# Reading the interface of a minibinder for purine nucleoside phosphorylase

The starting design is a helical minibinder of 93 residues that lays its second helix against its target, a purine nucleoside phosphorylase from Bacillota.

Target sequence: MGAIKKYKDNILYYEINGFNEDKKMKHIFSTRIGWEQDKIFHNLSYVLDIPEEKIYRAKQVHGTDILIIKNQDNRDIEMEKVDGLITGEKGIALCTYHADCVPIYFYDNVKEIIGIAHAGWKGTLNNINKVMIENMNNEFNSSIKDIKVAIGPSISILCYEIGSDVENLFKNKYPNYLDIIIKKDNNIYLDLWKVNKLNLLSLGIKEENIFESNLCTGCNLDTLYSYRKENGTKNRMIAAITLN

Starting binder: MPLSEEARQEIRRYLARVARNRGSSRLFILLLLIMYEFRGAHGDPDVEALARRMQANPDMSVEEIFEAFDEFMDLLDGDVEDLEAIIARHRHH

Computed backbone of the complex, before any changes:
Amino acid sequence: MGAIKKYKDNILYYEINGFNEDKKMKHIFSTRIGWEQDKIFHNLSYVLDIPEEKIYRAKQVHGTDILIIKNQDNRDIEMEKVDGLITGEKGIALCTYHADCVPIYFYDNVKEIIGIAHAGWKGTLNNINKVMIENMNNEFNSSIKDIKVAIGPSISILCYEIGSDVENLFKNKYPNYLDIIIKKDNNIYLDLWKVNKLNLLSLGIKEENIFESNLCTGCNLDTLYSYRKENGTKNRMIAAITLN
Amino acid sequence: MPLSEEARQEIRRYLARVARNRGSSRLFILLLLIMYEFRGAHGDPDVEALARRMQANPDMSVEEIFEAFDEFMDLLDGDVEDLEAIIARHRHH
């Protein structure tokens, strides 16, 4: 089972199976249960045991820019125009917002580095995973063999119809990636999970270090929000990771 | 070990519920994903050929999709537990 339900009181969240083995790191994906929009960061603070003012948040623009977070008194915890965050600091949390777009968690347990990225189709196409891993290597001296990656709850190919323009972009960029697109009748479906996994493998991440939630937001509306299935809802889940 | 008829029928009933509740596109995609994952784990050229035939026929009816399912079941060389694990990963908790 790729995603594991957890409760703290009546607050439901997910952990990704296998990625949760190391107690020096904690990660979560929120749900609609116990995460009312005005309580999200209060409850995240409670679940992670991290003060709200230490929870750094990406204000995503569907790009590939990554920001290095240092635990300094800069007071601005909302990071403009970035789709990923990385830190080596303990006692802070990194957070991204999701309703269908892919959360990707990064952990180097040797250098004690964590990262998180928001990957919609544009970030996936432009390989935000490469940008993150290059930052981990260049700024923190991470070795590829030590990096563990989790692909969190998001829209699966079962629910993710695309247009021919997006299809052509992916076929042109990734002509050797087989089975990322399925056509049925007049509809085209894209597998963002597989593209992200193949990008990680192409960067040298070992398959045993890639952990997949296999949990579709569009198929699980009882617990998750879906932008695609809920007419462009403004409600969001959060993905978060912290070092203890 | 060959897939029992009882296990085949239980999987078939699950897929029939998918078709009824979620439509033929979801059934088609789901069966392909199961075949891709099985092919990756077992390297079966006959399962690969079946999956490619499905991909080449995006207009398959529900009846034709179930014919492909029956053909897939006939090709399996008997690891029911592996197949059930593959299917479980796609059921979405």

Helix 2 meets the target's loop residues I157 and L158 and its strand residues I182, K184 and Y189. Two binder arginines pair with the target's D179, and the binder loop containing P58 and M60 hydrogen-bonds to K184 and D185. Residue numbers above 93 always belong to the target, and lower ones to the binder unless stated otherwise.

All structures and binding effects described here are computed, not measured. Each variant is built on and compared with the reference, the best design so far, which is initially the starting design.

## 1. I29Y/D59K

I29 nestles among I157, L158, I182 and Y189, while D59 lies near the like-charged D185. What happens with tyrosine and lysine in their places?

Predicted binding is much weaker. The binder shifts to a different pose, where Y29 keeps only I157 and L158, and K59 forms a salt bridge with D179. Tyrosine may be too bulky for the isoleucine's niche, although the charge reversal could also drive the shift.

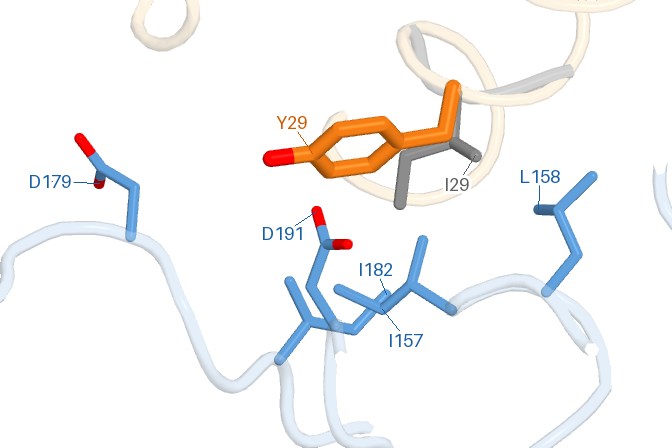
I29Y near I157, L158 and I182, with the old binder laid onto the new pose; the old side chain is gray, the new one orange and the target blue. The close-ups each come from a single predicted structure, whose polar contacts are dashed; the text follows the consensus of the predictions, so the two can differ.

## 2. R39V

R39 makes a salt bridge with D179 but also sits near the positive K194. How does valine fare here?

It comes out far behind in the prediction, and the binder has no dependable placement. Valine is short and uncharged, so the likely lesson is that the salt bridge is worth more than relief from the nearby like charge.

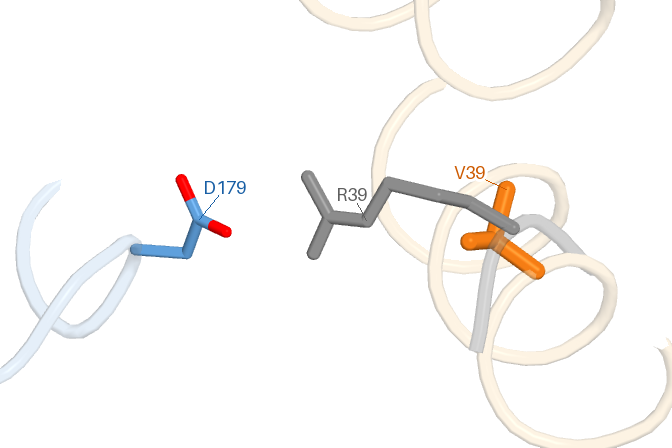
R39V with the target's D179.

## 3. S25I/P58L

S25 rests against K184. P58 touches K183 and K184, and its backbone hydrogen-bonds to K184 and D185. What do isoleucine and leucine do at these positions?

Predicted binding is sharply reduced, and the pose becomes uncertain. Proline restricts backbone geometry and may hold the loop ready for its hydrogen bonds. Crowding by the larger residue at 25 is another possible cause.

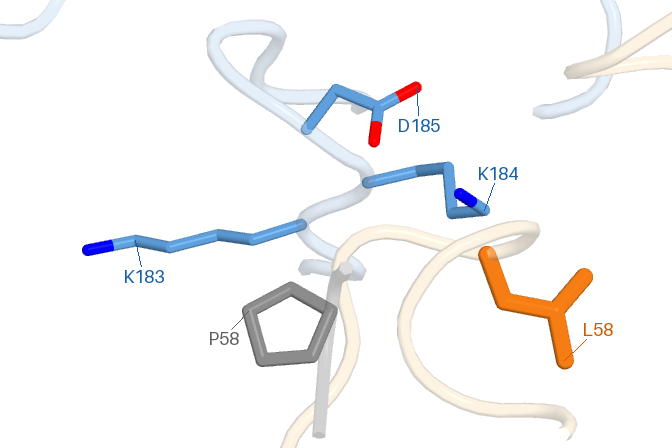
P58L laid onto the earlier pose, beside K183, K184 and D185.

## 4. F28K/H92R

F28 lies against I182 and K184, and H92 only grazes N214, L215, C219 and N220. What follows when both become positively charged?

The variant falls far behind in the prediction, with no reliable binding arrangement. Lysine at 28 removes an aromatic surface and could put a positive charge beside K184, making it a plausible culprit, though the arginine may contribute.

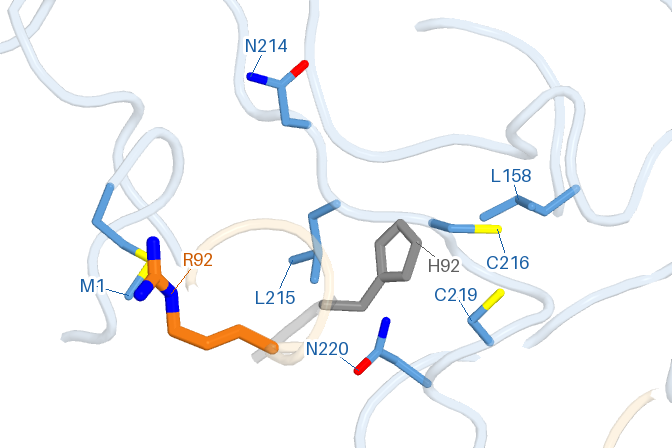
H92R laid onto the earlier pose, with N214, L215, C219 and N220 among the residues drawn.

## 5. L33F/H92M

L33 contacts I157, while H92 sits at the fringe of the site. How does the design respond to phenylalanine and methionine?

Predicted binding is far weaker. Yet F33 still meets I157, M92 and L30 both settle against L158, and R26 gains a hydrogen bond to the L158 backbone. These contacts do not explain the loss.

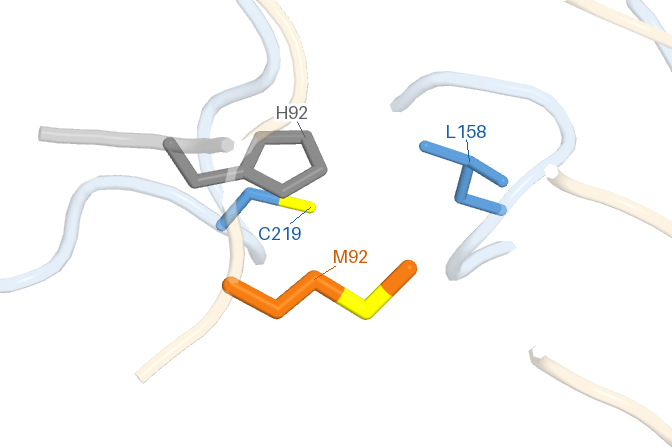
H92M near L158 and C219, with the old binder laid onto the new pose.

## 6. S25A/Q55Y

S25 touches K184, and Q55 in helix 3 just brushes D179. What is the effect of alanine at the first and tyrosine at the second?

Predicted binding drops steeply, and the binder cannot be placed with confidence. Alanine removes a hydroxyl, while tyrosine adds a large ring where room may be limited. Either could be responsible.

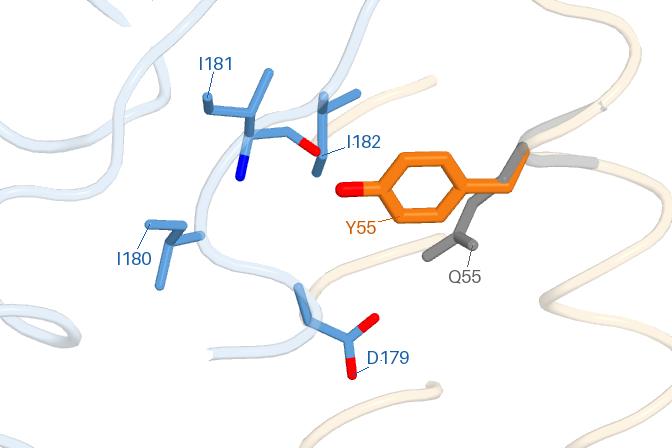
Q55Y laid onto the earlier pose, beside target residues D179 to I182.

## 7. R52Q

R52 in helix 3 forms a salt bridge with D179, as R39 does. What happens when it becomes a neutral glutamine?

Predicted binding is essentially unchanged, and the reference stays. Q52 makes no lasting contact with the target, so this salt bridge appears dispensable, perhaps because R39 remains available to D179. Two arginines paired with the same carboxylate need not matter equally.

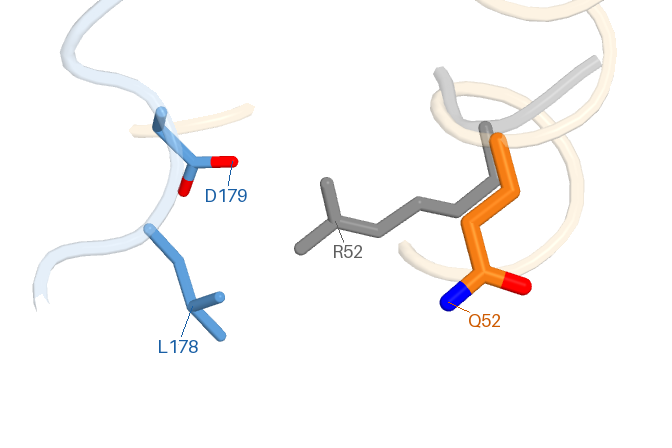
R52Q with L178 and D179.

## 8. L30K/R52I

L30 lightly touches L158, and R52 pairs with D179. How do lysine and isoleucine compare with them?

They come out far behind in the prediction, without a trustworthy pose. Since R52Q is tolerated, losing the salt bridge is an unlikely explanation by itself. A charge beside the hydrophobic L158 may be costly, or the branched isoleucine may suit helix 3 poorly.

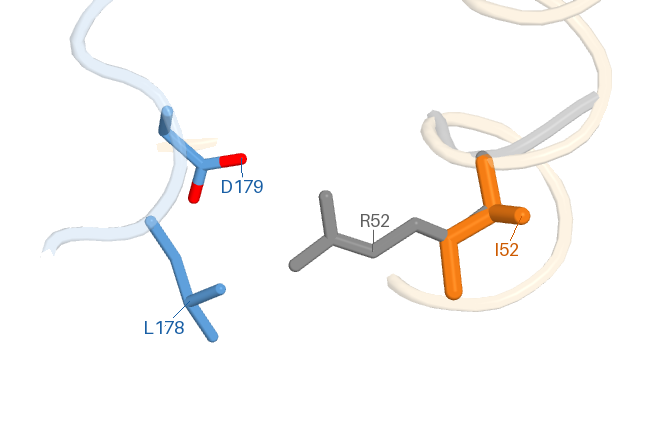
R52I laid onto the earlier pose, near L178 and D179.

## 9. L32F/H92F

L32 sits against I182, and H92 skims the target around N214 and C219. What if both become phenylalanine?

Predicted binding is greatly reduced, and no clear pose emerges. A rigid ring may not fit where leucine meets I182. However, every variant that changes H92 so far also fares badly, always alongside another mutation, so the blame cannot be assigned.

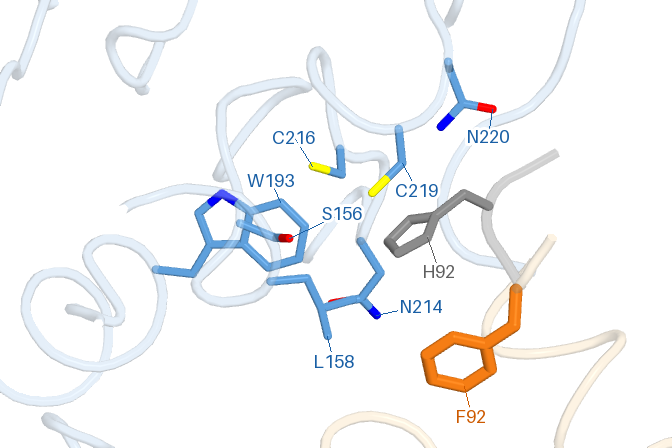
H92F laid onto the earlier pose, with L158, W193, N214 and C219.

## 10. F28W/P58D

F28 covers I182 and K184, while P58 holds its loop against K183, K184 and D185. What comes of tryptophan and aspartate here?

The prediction puts this variant far behind and leaves its placement unresolved. Aspartate gives up proline's rigidity and brings a negative charge toward D185, while tryptophan demands more space. Both could disturb the fit around K184.

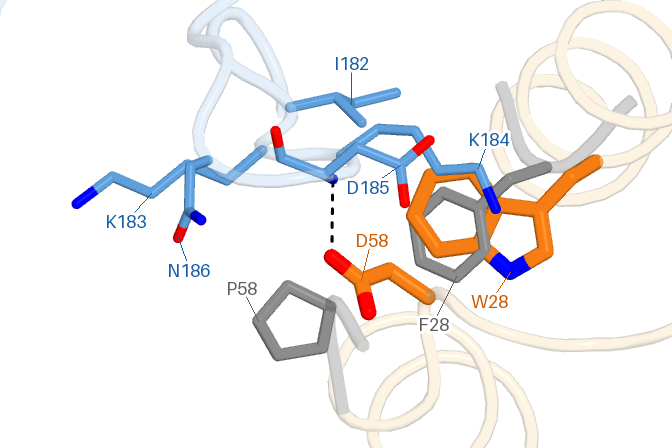
P58D and F28W beside I182, K183, K184 and D185.

## 11. L30M/H93M

L30 has only a glancing contact with L158, and the C-terminal H93 has no stable target contact. What do two methionines do?

Predicted binding is improved, and this variant becomes the reference. M30 lies against L158. M93 contacts L158 and W193, and its backbone hydrogen-bonds to the C216 backbone and to N220. H92 also touches the target's M1. Flexible, nonpolar methionine plausibly anchors the tail on this hydrophobic patch, though neither mutation is tested alone.

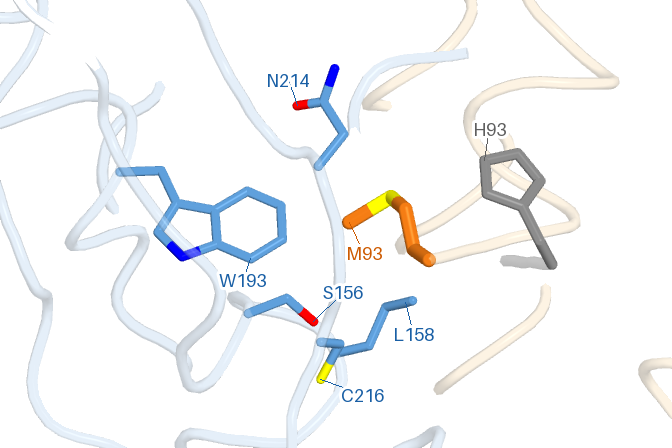
H93M near L158, W193 and C216, with the old binder laid onto the new pose.

## 12. L32A/Y36F

In the new reference, L32 contacts I182, and Y36 contacts both D179 and I182. What happens when the leucine is shortened and the tyrosine loses its hydroxyl?

Predicted binding is weaker. A32 hardly reaches I182, whereas F36 keeps both partners. L33 gains contact with I182, and Q55 hydrogen-bonds to the I181 backbone. Thinner hydrophobic cover from position 32 is a reasonable explanation, but the missing hydroxyl may matter too.

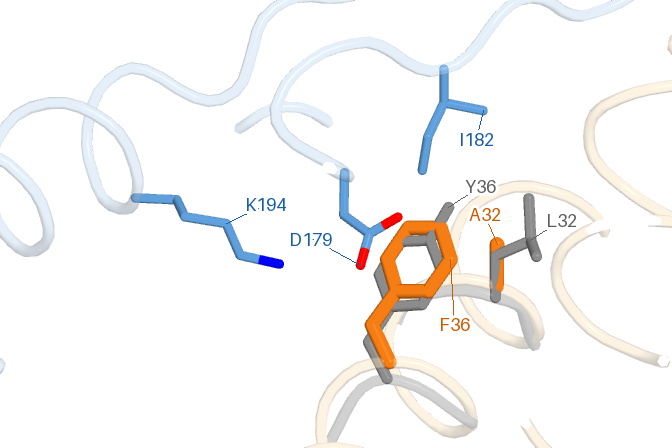
Y36F and L32A with D179, I182 and K194.

## 13. R26H

R26, near the start of helix 2, leans on L158. How does histidine perform in its place?

It comes out ahead in the prediction, so R26H joins L30M/H93M in the reference. H26 still lies against L158, and H92 loses its contact with the target's M1. A compact, mostly neutral ring may suit the leucine better than a long charged chain, though the contacts alone do not explain the gain.

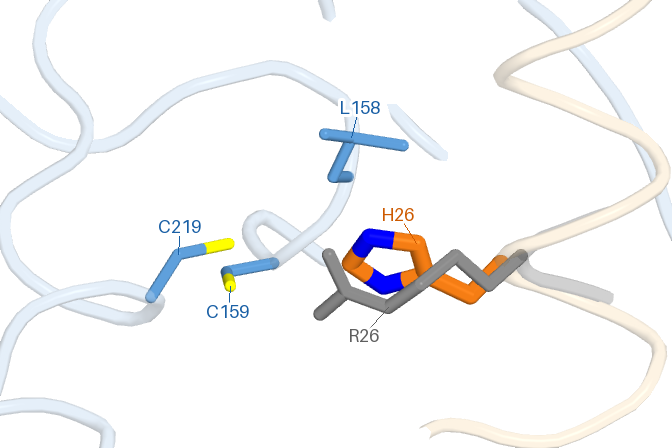
R26H with L158, C159 and C219.

## 14. A85R

A85 in helix 5 makes no persistent contact with the target. What does arginine do there?

Predicted binding stays about the same, and the mutation is not carried forward. R85 does not engage the target either, which probably explains the neutral result. R39 is no longer close to K194, but that brings no evident benefit.

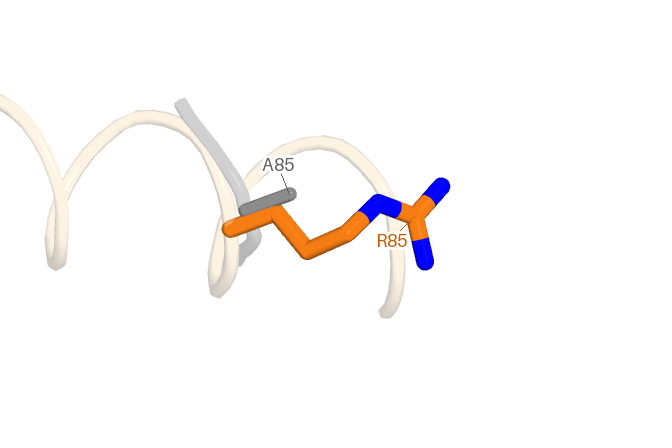
A85R, with no target residue near enough to draw.

## 15. I29W

I29 is surrounded by I157, L158, I182 and Y189. What happens when it alone becomes tryptophan?

Predicted binding is much weaker, and the binder loses its well-defined pose. This time the cost belongs to position 29. Together with the tyrosine variant, it suggests a niche that fits a branched aliphatic side chain and has little room for a large ring.

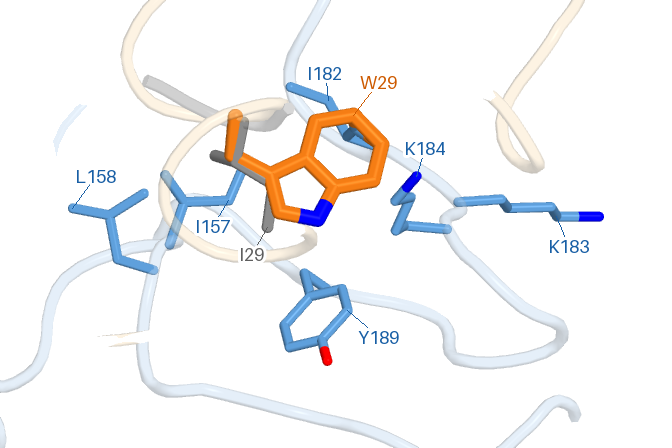
I29W among I157, L158, I182 and Y189.

## 16. F28W/Y36Q

F28 rests on I182 and K184, and Y36 on D179. How do tryptophan and glutamine fare?

The pair lands far behind in the prediction. Both new residues keep those partners, and S25 gains a hydrogen bond to D185. However, I29 loses I157, Q55 loses the hydrogen bond it makes to D179 in the reference, and R39 moves away from K194. The helix may be sitting differently, because of either mutation.

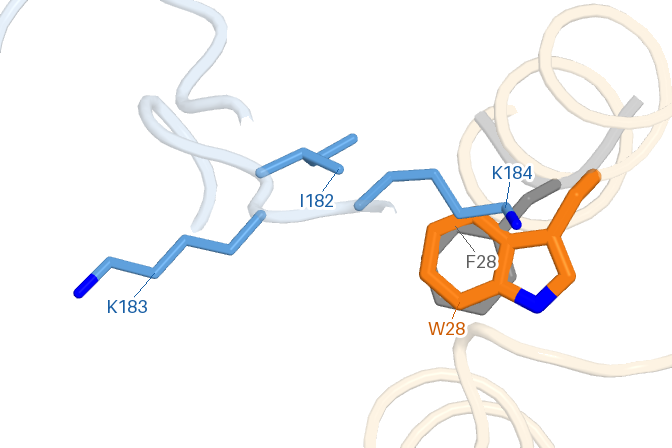
F28W beside I182, K183 and K184.

## 17. Q55L/M93G

Q55 hydrogen-bonds to D179. M93 touches L158 and W193 and forms backbone hydrogen bonds with C216 and N220. What is the result of leucine and glycine?

Predicted binding is reduced. L55 merely brushes I182, and G93 has no consistent target contact. Even the backbone bonds disappear, suggesting that the methionine side chain holds the tail in place. The lost bond to D179 may share the cost.

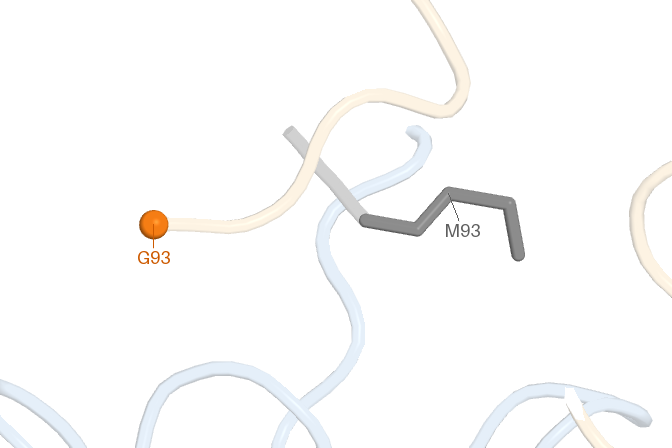
M93G with the old binder laid onto the new pose and no target residue near enough to draw.

## 18. F28D

F28 spans the hydrophobic I182 and the positive K184. What does aspartate do in that setting?

It comes out far behind in the prediction. D28 forms a salt bridge with K184, but gives up I182 and sits near the negative D185. I29 leaves I157 and I182 for K184, and S25 loses K184. M30 gains contact with L158, and the M54 backbone bonds to K184. The new pairings apparently cannot make up for the disrupted hydrophobic center.

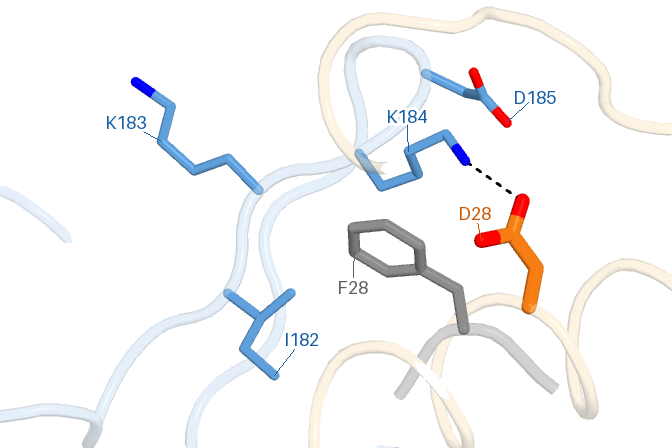
F28D with I182, K183, K184 and D185.

## The final design

The best design carries R26H/L30M/H93M, and its predicted binding is much stronger than that of the starting design. Its interface is modelled with confidence and includes a hydrogen bond from R22 to the C219 backbone.

Final binder: MPLSEEARQEIRRYLARVARNRGSSHLFIMLLLIMYEFRGAHGDPDVEALARRMQANPDMSVEEIFEAFDEFMDLLDGDVEDLEAIIARHRHM

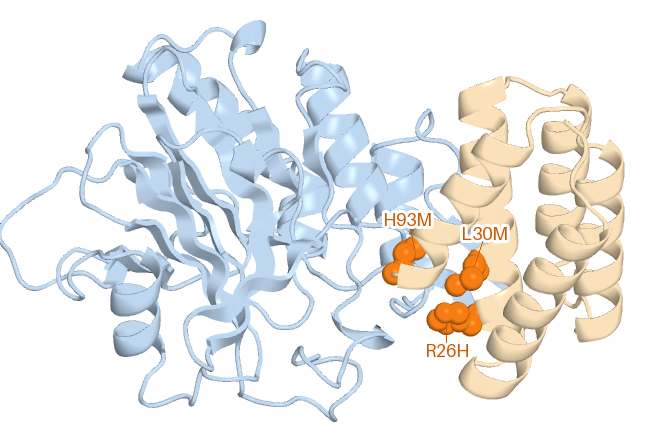
The final complex, with the target pale blue, the binder pale orange and the side chains that differ from the start as orange spheres.

## What this target wants from a binder

The predictions favor a closely fitted hydrophobic face on helix 2: phenylalanine at 28 across I182 and K184, isoleucine at 29 among I157, L158, I182 and Y189, and leucines at 32 and 33. Single mutations support 28 and 29, while the case for the leucines rests on paired changes.

Near L158, they favor histidine over arginine at 26, and methionines at 30 and 93 as a pair. M93 has the clearer role, tying the tail to L158, W193, C216 and N220.

At D179, the predictions favor keeping arginine at 39, whereas R52 can give way to glutamine. Y36 and Q55 in the same area, and S25 and P58 beside K184, are best retained, although none is tested alone.

They disfavor large rings at 29, charge at 28 and removal of the R39 salt bridge. A new salt bridge that costs hydrophobic contact at the center of this site is predicted to be a poor trade.